Substitutions in a nanobody against a family 3 carbonic anhydrase

The target is a family 3 carbonic anhydrase from Pseudomonadota, possibly a single domain of it: MIYELDGIAPELAEDTWVAPDANLIGRVVLEAGASVWFGATLRGDNEEIRIGVGSNVQENSVFHTDMGYPLQVGRDCTIGHKAMLHGCTIGDGSLIGSGGDGAQWRADRAGVPESGPVR

The starting nanobody, numbered sequentially along its chain, is: QVQLVESGGGSVQPGESLRLSCQASGRAFSELIMAWYRQAPGKQRELVARIYTKGSTYYGDSAWGRFTISRDNTRNTVYLQMTSLNVEDTAVYYCNGRPKQTYPGSDTDEYWGRGTQVTVSS

Every structure and binding outcome described here comes from computational prediction rather than measurement.

The first variant, Tyr58Leu in CDR2, is predicted to bind about as tightly as the starting design, which remains the template. Leucine lies against the target's Val53 and Arg75 as tyrosine does, but cannot keep the hydrogen bond to Arg75. That arginine instead gains a hydrogen bond to the backbone of binder Tyr59 and a salt bridge to binder Asp61, which may offset the loss.

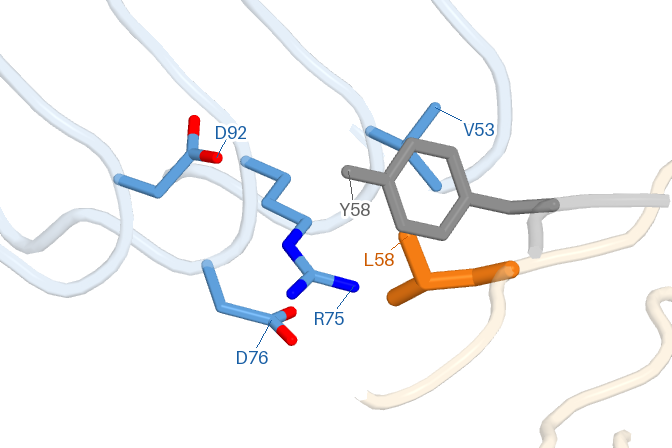
Tyr58Leu, with the old side chain in gray, the new one in orange, and target Val53, Arg75, Asp76 and Asp92 in blue. Here and below, any dashes link polar atoms that lie close in one sampled model; the text follows the consensus of the predictions, so the two can differ.

With Ser56Pro, also in CDR2, predicted binding is far weaker. The serine rests against target Glu14 and hydrogen-bonds to it through backbone and side chain. Proline has neither an amide hydrogen nor a hydroxyl, and it restricts the loop's shape. Any of these could matter, but the variant cannot be placed reliably on the target.

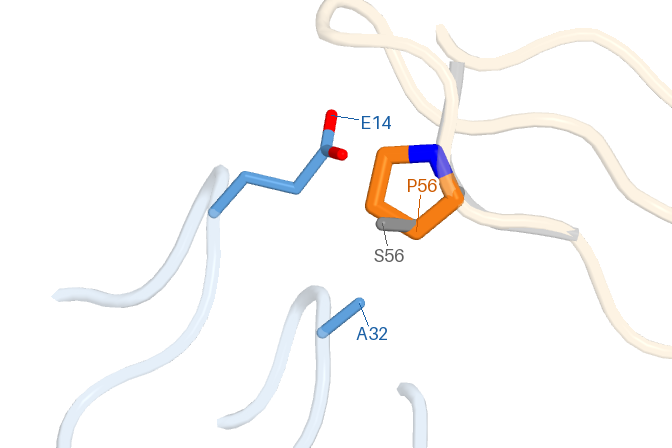
Ser56Pro, laid onto the template's pose, with target Glu14 and Ala32.

Gln101Ile, in CDR3, leaves predicted binding essentially unchanged and is not kept. The glutamine lies against target Trp37, whereas isoleucine meets target Trp17, so one tryptophan contact seems to be traded for another of similar worth.

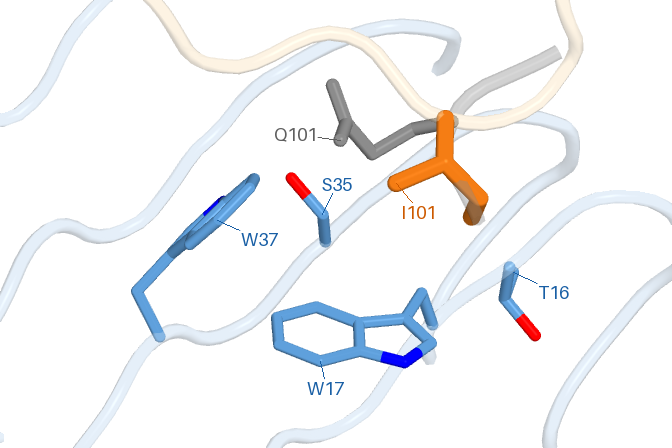
Gln101Ile beside target Thr16, Trp17, Ser35 and Trp37.

The neighboring substitution Thr102Tyr gives stronger predicted binding, and this variant becomes the template. Threonine's backbone hydrogen bond to target Trp17 is lost, and the tyrosine only grazes target Ser35 and Trp37. The nanobody shifts, however, so that its Tyr103 meets target Asn56 and Gln58 and hydrogen-bonds to Glu59. Meanwhile binder Ser56 gives up contacts with target Glu14, and binder Pro104 leaves target Trp37. The benefit probably comes from this rearrangement more than from anything the new ring touches.

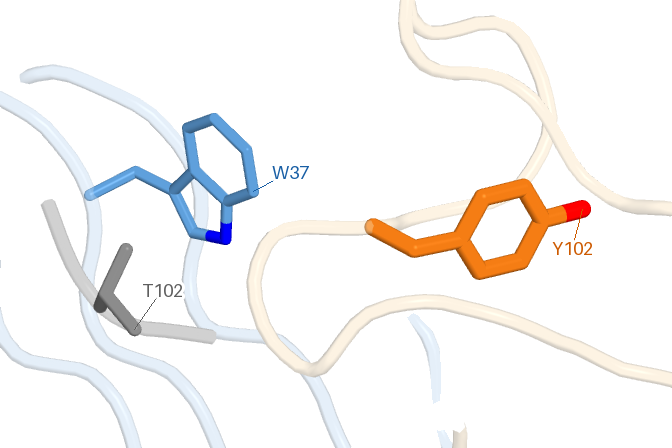
Thr102Tyr near target Trp37, with the earlier binder laid onto the new pose.

The Lys100Ser variant, again in CDR3, is predicted to bind far more weakly. Serine still touches target Asp15, but lacks lysine's positive charge to complement that acid. The pose also moves: binder Gln101 loses target Trp17, and binder Tyr103 loses target Trp37 and Asn56. Contacts gained by binder Ser56 and Pro104, with target Glu14 and Phe38 respectively, apparently do not compensate.

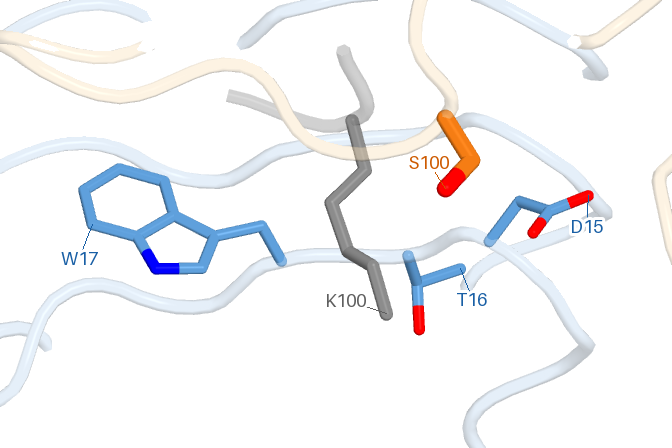
Lys100Ser with target Asp15, Thr16 and Trp17.

Tyr102His weakens predicted binding. Like tyrosine, the smaller and more polar ring only brushes target Trp37. Binder Tyr103 gains a hydrogen bond to target His81, while binder Pro104 takes over its contact with target Asn56. These small exchanges do not clearly explain the decline.

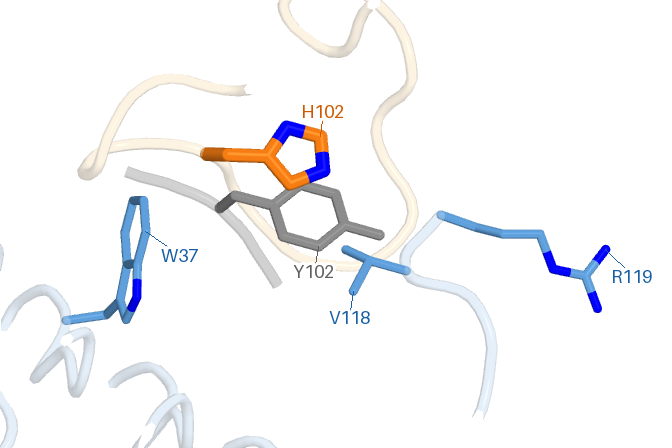
Tyr102His with target Trp37, Val118 and Arg119.

Back in CDR2, Thr53Asn makes predicted binding much weaker. The threonine's backbone hydrogen-bonds to target Glu14 and Asp15, while its side chain sits against Asp15 and hydrogen-bonds to it as well. The variant has no dependable pose to inspect. Asparagine is polar too, but plausibly cannot reproduce the geometry of a hydroxyl on a short, branched side chain.

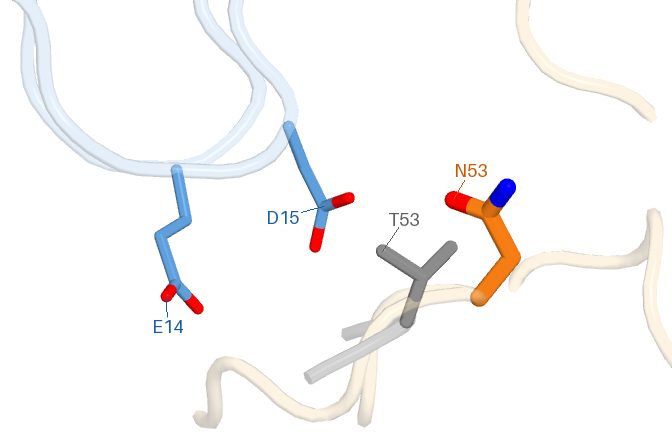
Thr53Asn beside target Glu14 and Asp15.

Predicted binding is also far weaker with Tyr103Glu in CDR3. The tyrosine spans target Trp37, Asn56, Gln58 and Glu59, and glutamate retains only Trp37, although binder Ser56 recovers its contacts with target Glu14. A negative charge is probably unwelcome where the tyrosine hydrogen-bonds to the acidic Glu59.

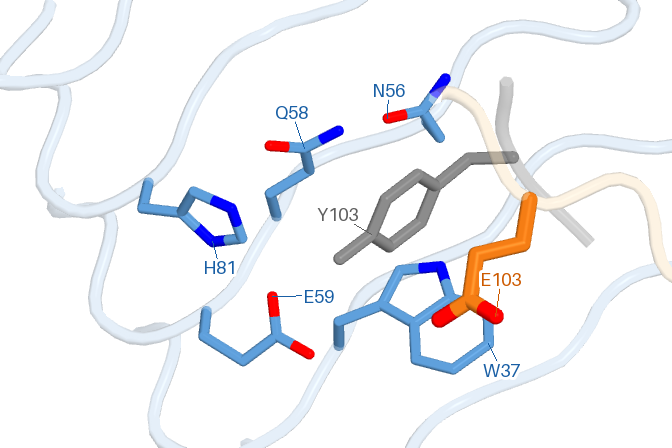
Tyr103Glu with target Trp37, Asn56, Gln58, Glu59 and His81.

The Thr53Lys variant is predicted to bind much more weakly, and its position on the target is uncertain. A positive charge might seem suited to target Glu14 and Asp15, but long, flexible lysine lacks the hydroxyl that bonds to Asp15. Together with the asparagine result, this suggests that close fit matters more here than polarity or charge alone.

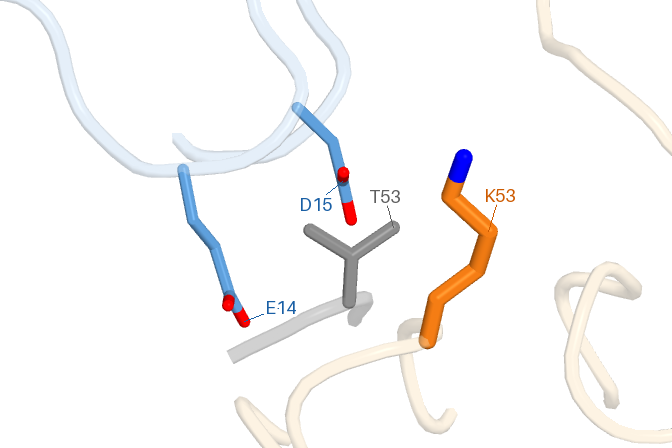
Thr53Lys beside target Glu14 and Asp15.

Tyr58Met makes no appreciable difference to predicted binding, so the template keeps its tyrosine. Methionine covers target Val53 and Arg75 and also reaches Asp76, without the hydrogen bond to Arg75. Elsewhere, binder Ser56 and Pro104 gain contacts with target Glu14 and Asn56 respectively, and binder Tyr103 loses its bond to target Glu59. As with leucine, nonpolar bulk appears sufficient here.

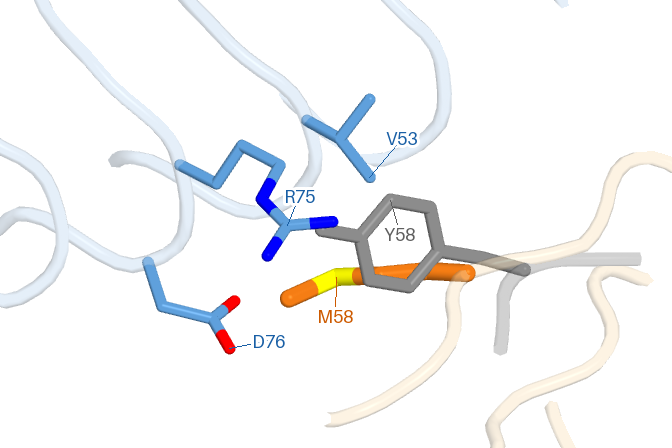
Tyr58Met with target Val53, Arg75 and Asp76.

With Tyr103Trp, the nanobody is predicted to bind far more weakly. Tryptophan stays aromatic, but is larger and lacks the hydroxyl that tyrosine offers target Glu59. It may not fit the surface between target Trp37 and Glu59, though no trustworthy pose is available to confirm this.

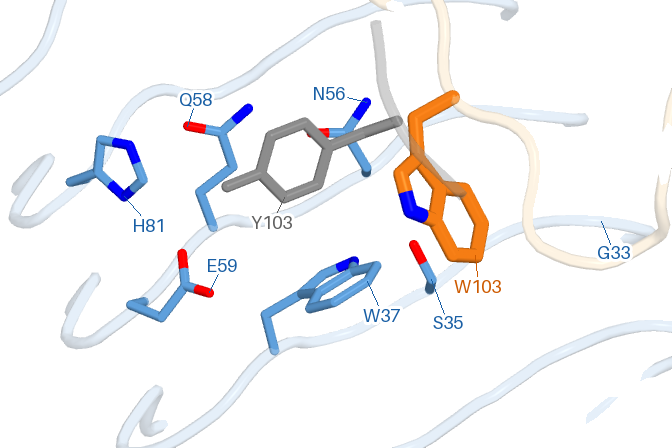
Tyr103Trp with target residues including Trp37, Asn56, Gln58 and Glu59.

Tyr102Leu likewise gives much weaker predicted binding. Leucine, like tyrosine, makes only glancing contact with target Trp37, and the larger changes lie elsewhere. Binder Ile33 loses target Asp15 and binder Tyr103 loses target Asn56 and Gln58, while binder Ser56 and Pro104 regain their starting contacts with target Glu14 and Trp37. This partly reverses the effects of Thr102Tyr, suggesting that position 102 influences how the loop sits.

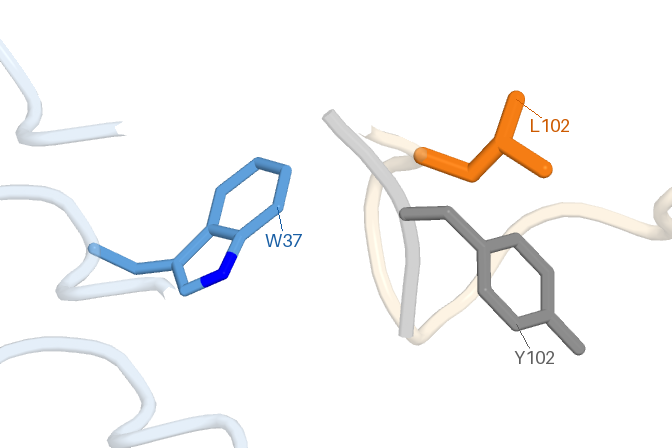
Tyr102Leu near target Trp37.

The Tyr103Gly variant is predicted to bind more tightly and becomes the template, carrying Tyr102 with it. Removing the side chain sacrifices the contacts with target Asn56, Gln58 and Glu59, and glycine merely skims target Trp17 and Trp37. The nanobody resettles, however, with framework Leu47 against target Arg75 and binder Ser56 again packing and backbone-bonding to target Glu14. The tyrosine's contacts thus appear dispensable. Glycine's small size and flexibility may permit a seating that tyrosine, glutamate and tryptophan do not. The recovery at Ser56 cannot be the whole reason, since it also occurs in variants predicted to bind much more weakly.

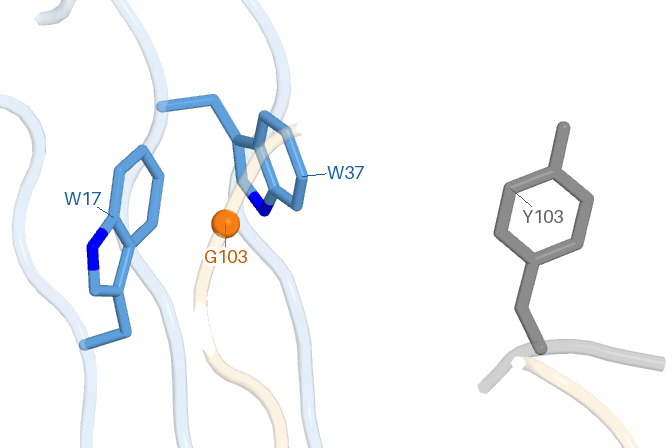
Tyr103Gly near target Trp17 and Trp37, with the earlier binder laid onto the new pose.

Against this template, Arg50Gln in CDR2 makes predicted binding far weaker. Arginine forms a salt bridge with target Asp76, whereas the shorter, neutral glutamine manages only a faint contact with target Val53. Loss of the charge pair is the likely cause.

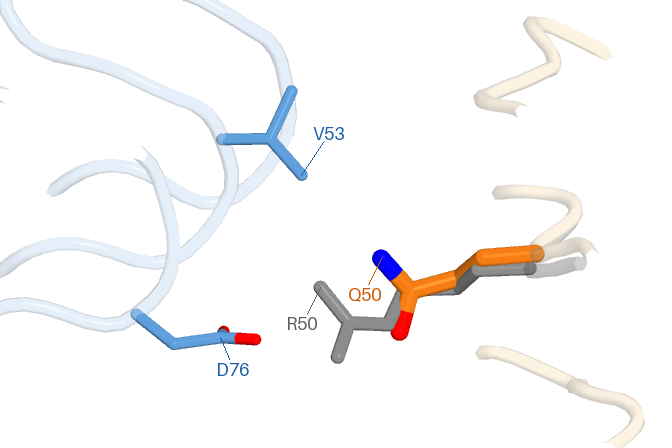
Arg50Gln with target Val53 and Asp76.

The Arg50Asn variant is also predicted to bind much more weakly. Shorter still, asparagine finds no consistent partner on the target, and binder Tyr52 loses its hydrogen bond to the backbone of target Ala32. This again points to a need for positive charge with enough reach to meet target Asp76.

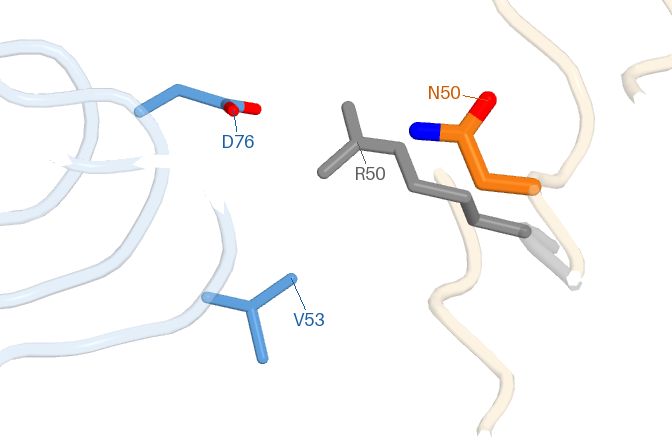
Arg50Asn with target Val53 and Asp76.

The best design overall combines Thr102Tyr and Tyr103Gly. It is predicted to bind far more tightly than the starting nanobody, with moderate confidence in the modelled interface.

Its sequence is: QVQLVESGGGSVQPGESLRLSCQASGRAFSELIMAWYRQAPGKQRELVARIYTKGSTYYGDSAWGRFTISRDNTRNTVYLQMTSLNVEDTAVYYCNGRPKQYGPGSDTDEYWGRGTQVTVSS

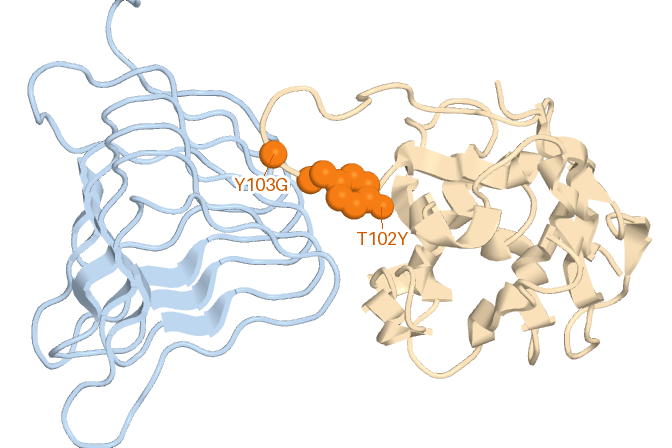
The whole final complex, with the target in pale blue, the binder in pale orange, and the Thr102Tyr and Tyr103Gly sites as orange spheres.

The predictions favor a binder whose CDR2 closely matches the target's acidic loops. Binder Arg50 supplies a long, positive side chain for target Asp76. Binder Thr53 and Ser56 offer small hydroxyl-bearing side chains to target Asp15 and Glu14, supported by hydrogen bonds from their backbones and that of binder Lys54. Binder Tyr52, which is never varied, lays its ring across target Glu14, Asp15, Ala32 and Gly33. Binder position 58 is more forgiving, with tyrosine, leucine or methionine all serving against target Val53 and Arg75.

In CDR3, the predictions favor lysine at 100, which forms a salt bridge with target Asp15 in the best design, followed by glutamine or isoleucine at 101, tyrosine at 102 and glycine at 103. In that design the Tyr102 backbone hydrogen-bonds to target Trp17, Gln101 rests on target Trp37, and binder Pro104 covers the aromatic patch of target Trp17, Trp37 and Phe38. The substitutions to avoid are shorter, neutral residues at 50 or 100, asparagine or lysine at 53, proline at 56, histidine or leucine at 102, and glutamate or tryptophan at 103.